# An antibody against an arginine-rich face of a YlxR domain protein

Let us begin with an arginine. It sat on a strand of our target, a YlxR domain-containing protein, and the starting antibody met it with both a tryptophan and an aspartate.

Here is the target: MGHDAERTGPERTCVGCRKAAPRAQLLRLVREETLPGAAPRIRYDPSRSAPGRGAWIHADAQCLDLAITRGGLARSFRGAVDTGLLVGDLEELAPTTSWKR

And here is the starting Fv: VH: QVQLVQSGAEVKKPGASVKVSCKGSGYTFKNYWMHWVRQAPGQRLEWIGEIIPVARDTKYNQKFKGRVTLTVDISASTAYMELSSLRSEDTAVYYCARDSVSGEFDIWGQGTLVTVSS VL: DVVMTQSPLSLPVTPGEPASISCRSSQSLVVENGVNLLNWYLQKPGQSPQLLIYGASNRASGVPDRFSGSGSGTDFTLKISRVEAEDVGVYYCMQILHNPLTFGQGTKVEIK

The two are predicted to dock like this:
Amino acid sequence: MGHDAERTGPERTCVGCRKAAPRAQLLRLVREETLPGAAPRIRYDPSRSAPGRGAWIHADAQCLDLAITRGGLARSFRGAVDTGLLVGDLEELAPTTSWKR
Amino acid sequence: QVQLVQSGAEVKKPGASVKVSCKGSGYTFKNYWMHWVRQAPGQRLEWIGEIIPVARDTKYNQKFKGRVTLTVDISASTAYMELSSLRSEDTAVYYCARDSVSGEFDIWGQGTLVTVSS
Amino acid sequence: DVVMTQSPLSLPVTPGEPASISCRSSQSLVVENGVNLLNWYLQKPGQSPQLLIYGASNRASGVPDRFSGSGSGTDFTLKISRVEAEDVGVYYCMQILHNPLTFGQGTKVEIK
């Protein structure tokens, strides 16, 4: 009974590989406000509750690479984005995944 | 074999509606966004909108907002585009296209000719 | 809307010779890490469009290496190193960054 609930929870699309997965298995990314005229920064949200529009991604370096190099984040957040801090966020706050290229 | 198969050609009068279907096979339907694109005779391709199957989240080209509705039936692996209040300018071939990664549109349906004539 | 402008609109070619198609975007298409959200499609006569190039420069699966894409920001080029008879059709660039997604006018490539 209890073990099926995790697998049937709400689903989201991974912004990297585009596969559906239970939200509980994905990491949340959020848009951070930046100075006027600058692209919004994308940050990892370990709380899963930061306000604003979010995107979801597998805890997987290949998914991160796809999200950045194939434009998945720019498409999800509806414009150019700045991912310059995102790898550092993930390395610090989700260290059980190898995030290397 | 991955493919998208669309419903057959339609002839409509001005003011009517049309609903075009697009059935996917050979892949996991819910894992890919679906786009709709049209091409009037002799004209460029024109993007209509997109739908994310698992969330049923849609975006529309504002040119069609209010007249177009995109839906999916995941259990049938089928996407639908409904266009209402048809005009002669809506005569076009309508395509569905799968979004493989970030708008790459790697697989297209065969197209559905919709003819609007009085 | 972002306007995509192709040049030339008509391109008669001799088989075996190179062809080059320009696409200019009214807004920048480059995002982080130098990724450009610009695709190229070929629509052969009587067929659906088929993807040739994604990300300005990456060949899609099954596309011959005589096709190449280049450019960044607002200026992009598709080149065919040696045109073959099967390459005839209309070539479209498409930007996928800004809503609505928009296509160029098309470049009709035909054998002269």

That arginine was Arg18. Numbering runs sequentially along each chain, without an antibody scheme. I will always label antibody residues heavy or light, so the others belong to the target. Every structure was computed, and every effect came from comparing predicted interfaces, with nothing measured. Each mutant was built on the best design so far, which I will call the current lead.

## Around Arg18 and the target's helix

Our model suggested that light I96W hindered recognition of the target. Light Ile96, in CDR-L3, had hydrogen-bonded to Arg75 through its backbone. Tryptophan could offer the same backbone, so its bulk may have been the trouble, but the mutant had no reliable structure to inspect.

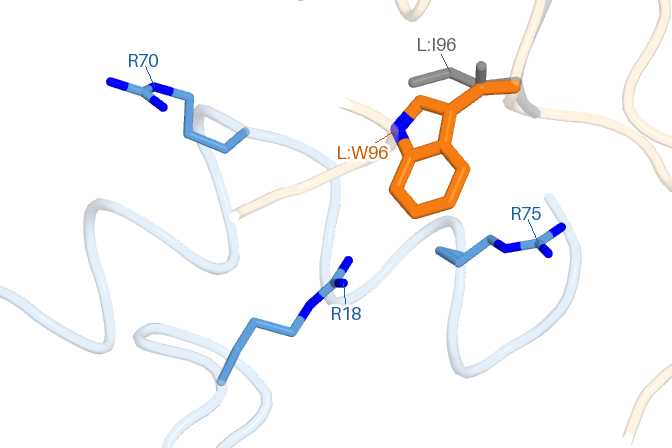
Light I96W is shown with Arg18, Arg70 and Arg75, the old side chain in gray, the new in orange and the target in blue. Dashes in these pictures mark polar contacts in a single prediction; the discussion ignores those that don't recur across predictions.

The mutant combining heavy S102I with light L37P and Y54R was set against the current lead, and its predicted binding was inferior. Heavy Ser102 had hydrogen-bonded to the backbone of Arg70 and Gly72, light Leu37 had touched Gly71, and light Tyr54 had leaned on Arg70. The new complex was uncertain. The lost hydroxyl, the rigid proline and a positive charge beside Arg70 were all possible culprits.

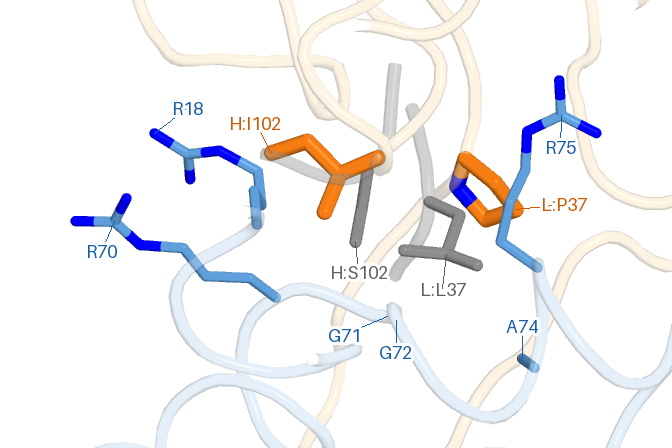
Heavy S102I and light L37P are shown with Arg70, Gly71 and Gly72.

Modelled affinity after heavy D99W stood below that of the current lead. Heavy Asp99, in CDR-H3, had formed salt bridges with Arg18 and Arg75. The mutant could not be placed with confidence, plausibly because a large neutral ring could replace neither bridge.

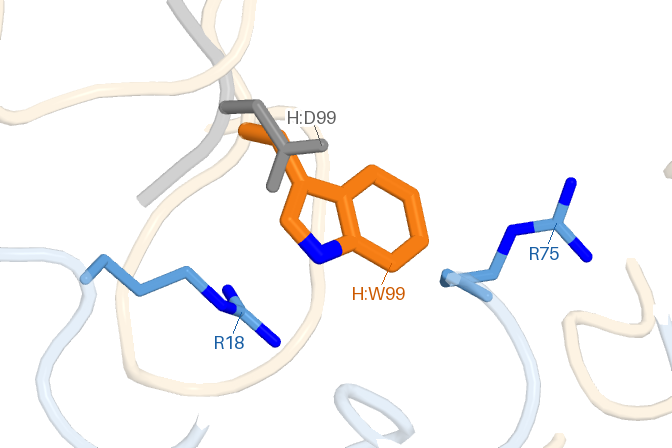
Heavy D99W is shown with Arg18 and Arg75.

In silico, the affinity of heavy W33E was on par with the current lead, and the substitution was not kept. Heavy Trp33 had rested against Arg18. Glutamate preserved that contact and added a salt bridge, while light Ile96 lost its hydrogen bond to Arg75. Gain and loss may have cancelled.

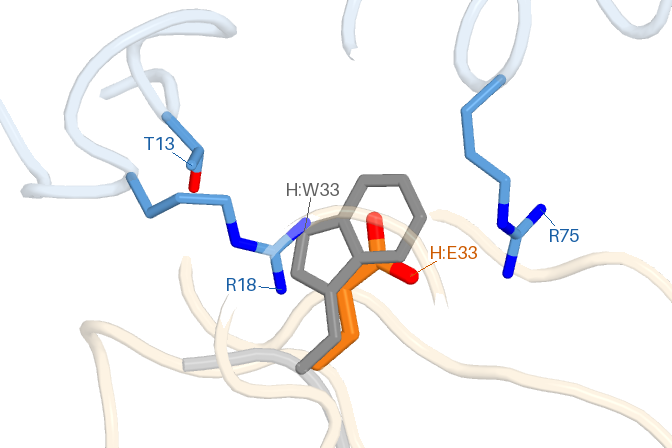
Heavy W33E is shown with Thr13, Arg18 and Arg75.

## CDR-H3 and the surrounding loops

For heavy N31D and S102D with light E32T, binding probably deteriorated, according to the prediction. Heavy Asn31 had touched Lys19 and hydrogen-bonded to the Ala20 backbone, while heavy Ser102 had held the backbone around Arg70. Light Glu32 had bonded to the Thr83 backbone despite the like charge of nearby Asp82. Without a dependable structure, the contacts could not tell us which change mattered.

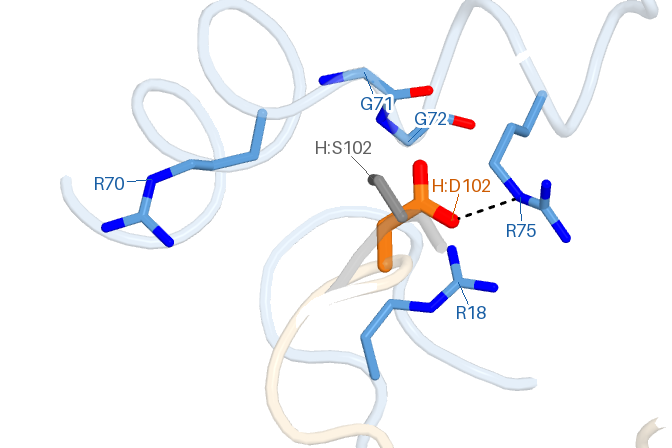
Heavy S102D is shown with Arg70, Gly71 and Gly72.

Our model suggested that heavy S102D with light H98Y enhanced recognition, and this mutant became the current lead. Light His98 had made no steady contact, whereas tyrosine lay against Gly79, where the absence of a side chain may suit a flat ring. Heavy Asp102 gave up the serine's hydrogen bonds and only grazed Arg70. Nearby, heavy Val101 gained contact with Arg18, and heavy Glu104 lost its bridge to Arg70. Neither substitution could claim the credit alone.

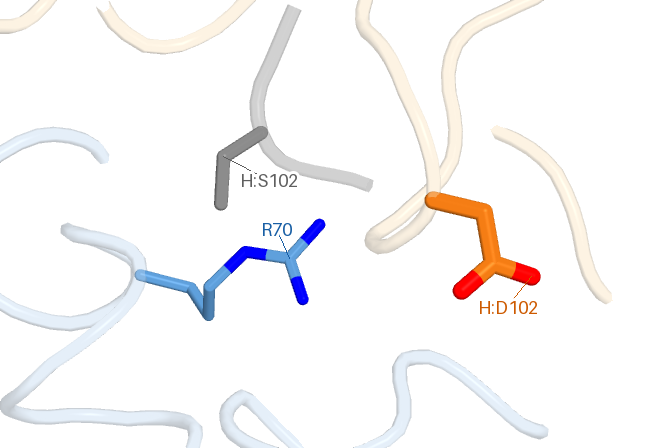
Heavy S102D is shown with Arg70, the old binder laid onto the new pose.

Set against that lead, heavy D99E was far superior in predicted binding, and it was carried forward. Aspartate had bridged Arg18 and Arg75; glutamate bridged Arg18 and Arg78. Heavy Trp33 also gained contact with Ser76, and heavy Val101 reached Leu66 and made a backbone hydrogen bond to Arg75. Notice that the charge never changed. One extra methylene apparently let the loop settle better among the arginines.

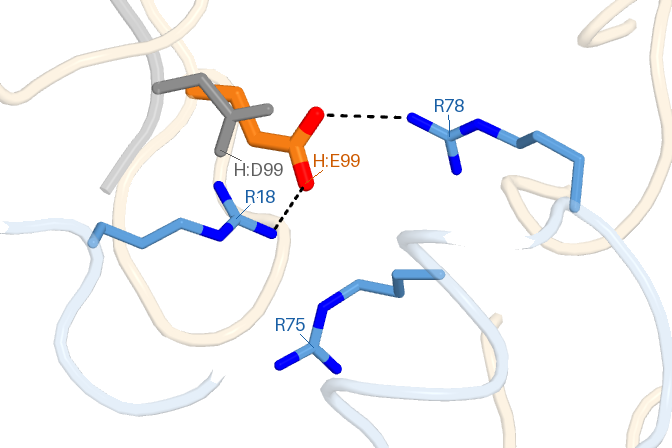
Heavy D99E is shown with Arg18, Arg75 and Arg78.

## Along the target's strands

Computed affinity after heavy N31Q and S100T with light Y98V stood below that of the current lead. Heavy Gln31 still touched Lys19 but lost the hydrogen bond to Ala20, perhaps because its amide reached too far. Light Val98 lost the tyrosine's contact with Gly79 and merely brushed Arg78. Heavy Thr100 kept the serine's backbone bond to Arg18, while elsewhere heavy Asp57 lost its bridge to Arg53.

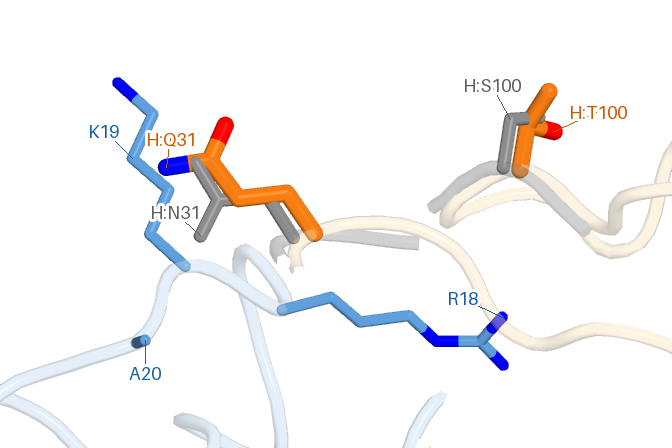
Heavy N31Q and S100T are shown with Arg18, Lys19 and Ala20.

In silico, affinity with heavy A55W and V101D declined sharply relative to the current lead. Heavy Ala55 had scarcely reached Arg12, but heavy Val101 had nestled against Cys17, Arg18 and Leu66. No trustworthy arrangement emerged. Burying a carboxylate in that partly nonpolar patch was likely costly, although the tryptophan may also have crowded its neighbours.

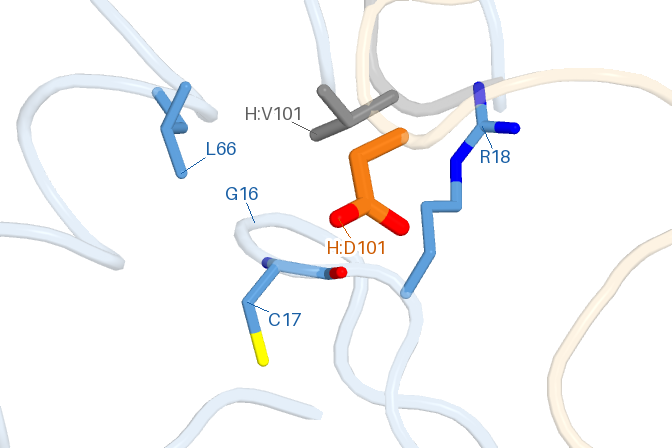
Heavy V101D is shown with Cys17, Arg18 and Leu66, the mutant laid onto the earlier design's pose.

For heavy V54H and S100E with light L37Y, binding was expected to deteriorate greatly. Heavy Val54 had fitted against Glu11, Arg12 and Ala20, the heavy Ser100 backbone had bonded to Arg18, and light Leu37 had by now come to rest on Arg75. All the replacements were larger, which suggested crowding, but the model was too unsure of the complex to show it.

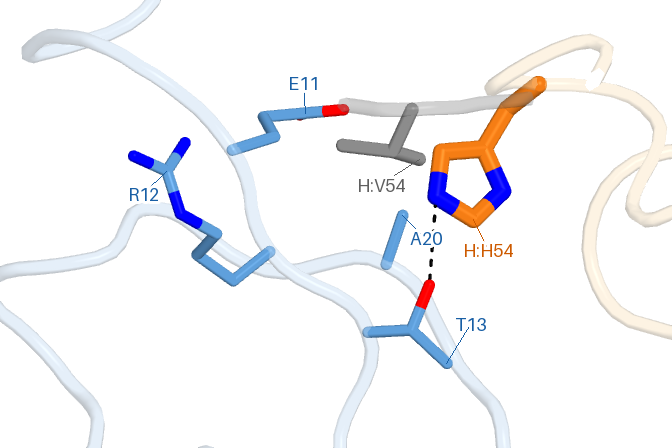
Heavy V54H is shown with Glu11, Arg12, Thr13 and Ala20.

Our model suggested that heavy N31D and D102Y with light N99E hindered recognition. Heavy Asp31 kept the asparagine's contacts, and light position 99 stayed at the fringe of Arg78. Heavy Asp102, however, had formed a salt bridge with Arg70 in the current lead, and tyrosine traded it for packing against Leu66 and Arg70. Heavy Glu99 also lost its bridge to Arg78, and heavy Val101 its bond to Arg75. The added packing seemingly did not repay those losses.

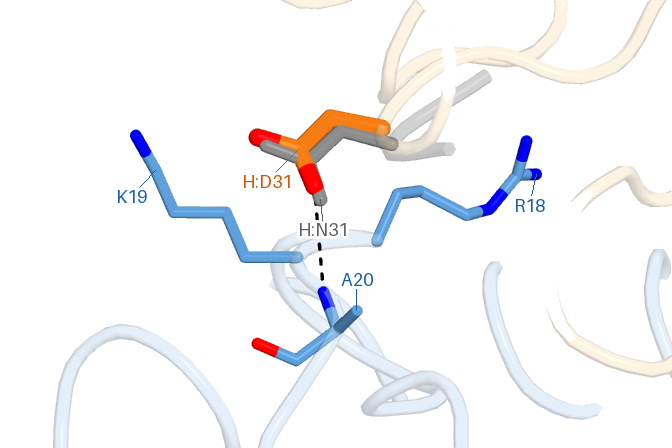
Heavy N31D is shown with Arg18, Lys19 and Ala20.

## From the Gly79 loop to the Leu66 patch

The mutant with heavy D57E and light L37Q and L97Q was set against the current lead, and its modelled binding was far inferior. Heavy Asp57 had bridged to Arg53, but glutamate found no lasting partner, so a longer acid did not suit every arginine. Light Gln37 still lay on Arg75. Light Gln97 retained the backbone bond with Gly79 but lost the leucine's packing against Ala74 and Gly79, a surface that may prefer a nonpolar partner.

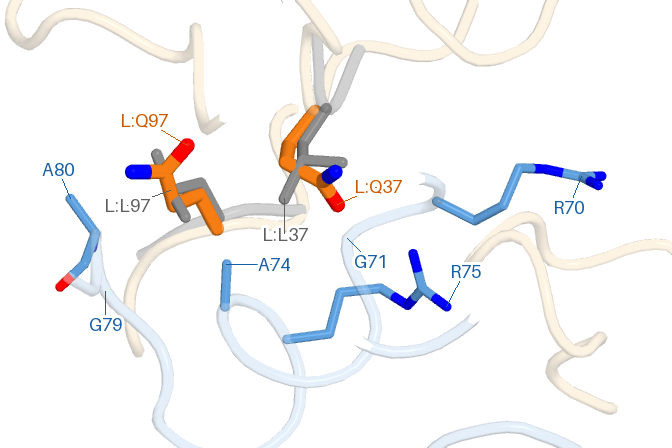
Light L97Q and L37Q are shown with Ala74, Arg75 and Gly79.

Predicted affinity after heavy A55D, S100T and V101I stood above that of the current lead, and all three were kept. Where alanine had only skimmed Arg12, heavy Asp55 pressed against it and hydrogen-bonded to both the backbone and side chain of Thr13. Heavy Thr100 and heavy Ile101 preserved their predecessors' contacts, and light Asn99 closed onto Arg78. The Thr13 bonds offered a tempting explanation, but no mutant isolated them.

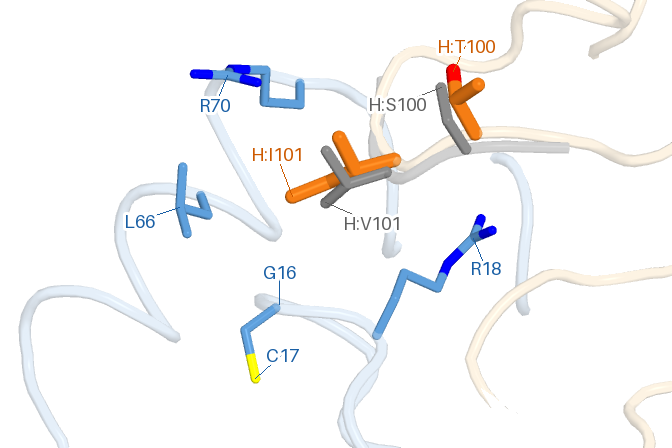
Heavy V101I and S100T are shown with Cys17, Arg18 and Leu66.

## The CDR-L1 edge and the heavy chain's salt bridges

In silico, affinity with heavy E99Q and light E32F fell far below that of the new lead. Heavy Glu99 had been bridging Arg18, Arg75 and Arg78, and light Glu32 had hydrogen-bonded to Thr83. The mutant's placement was unreliable. Neutralising the central acid seemed a likely cause, though phenylalanine also could not supply the side-chain bonds to Thr83.

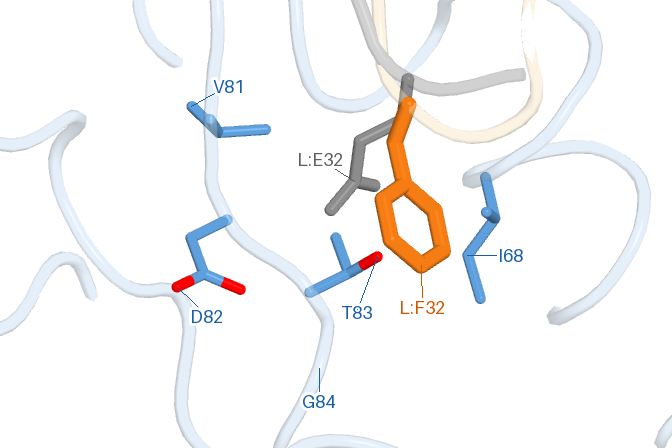
Light E32F is shown with Val81, Asp82 and Thr83.

For heavy K30Q with light V35W and N99Q, binding was predicted to deteriorate severely. Heavy Lys30 had bridged to Glu11 and touched Ala20, and glutamine did neither. Light Trp35 reached Arg70, where valine had only brushed Thr69 and Gly71, and light Gln99 stayed on Arg78. New bridges appeared elsewhere, but heavy Glu99 lost Arg78 and heavy Ile101 lost its bond to Arg75, suggesting an unfavorable shift at the centre.

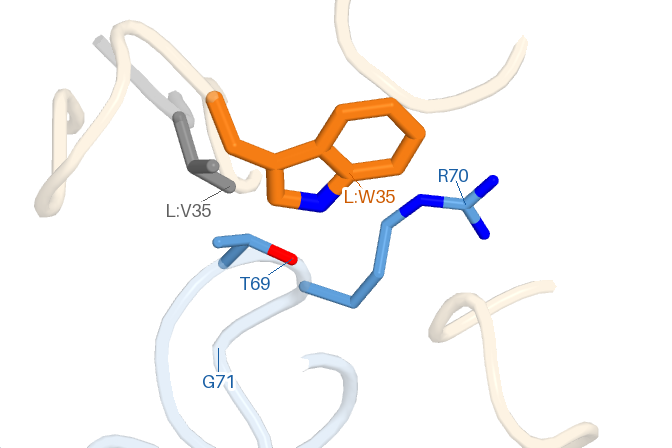
Light V35W is shown with Thr69, Arg70 and Gly71.

## The whole interface

The best design carried heavy A55D, D99E, S100T, V101I and S102D, with light H98Y. Its predicted binding was far better than that of the start, and its interface was modelled with confidence.

Here is its sequence: VH: QVQLVQSGAEVKKPGASVKVSCKGSGYTFKNYWMHWVRQAPGQRLEWIGEIIPVDRDTKYNQKFKGRVTLTVDISASTAYMELSSLRSEDTAVYYCARETIDGEFDIWGQGTLVTVSS VL: DVVMTQSPLSLPVTPGEPASISCRSSQSLVVENGVNLLNWYLQKPGQSPQLLIYGASNRASGVPDRFSGSGSGTDFTLKISRVEAEDVGVYYCMQILYNPLTFGQGTKVEIK

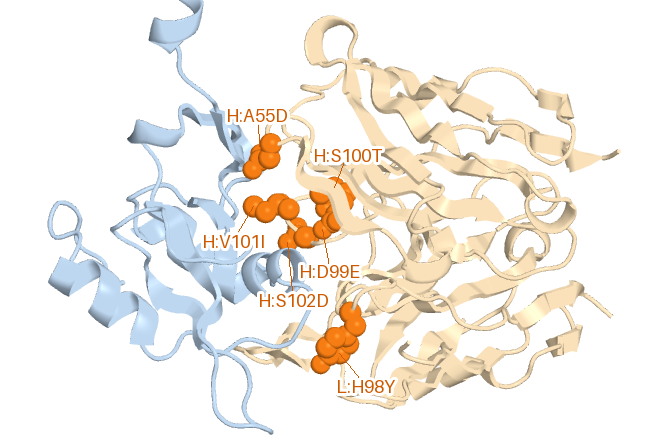
The whole final complex is shown with the target in pale blue, the binder in pale orange and the side chains that differ from the start as orange spheres.

So what did this target want from a binder? Most clearly, the predictions favored glutamate at heavy 99, with the charge and reach to engage Arg18, Arg75 and Arg78. Other preferences rested largely on combined substitutions and were less certain. They included a branched nonpolar residue at heavy 101 against Cys17 and Leu66, and aspartates at heavy 55, 57 and 102, facing Thr13, Arg53 and Arg70 respectively. Along the strands, they favored lysine at heavy 30 for Glu11, a short hydrogen-bonding side chain at heavy 31 and a compact one at heavy 54. On the light chain, they favored isoleucine at 96, leucine at 97 and tyrosine at 98, covering the stretch from Ala74 to Gly79.

The predictions argued against removing the acid at heavy 99, putting a charge at heavy 101, or forcing large rings into positions such as light 96. Even on this arginine-rich surface, an extra acid was no guarantee of a predicted gain: its length and placement had to suit its partner.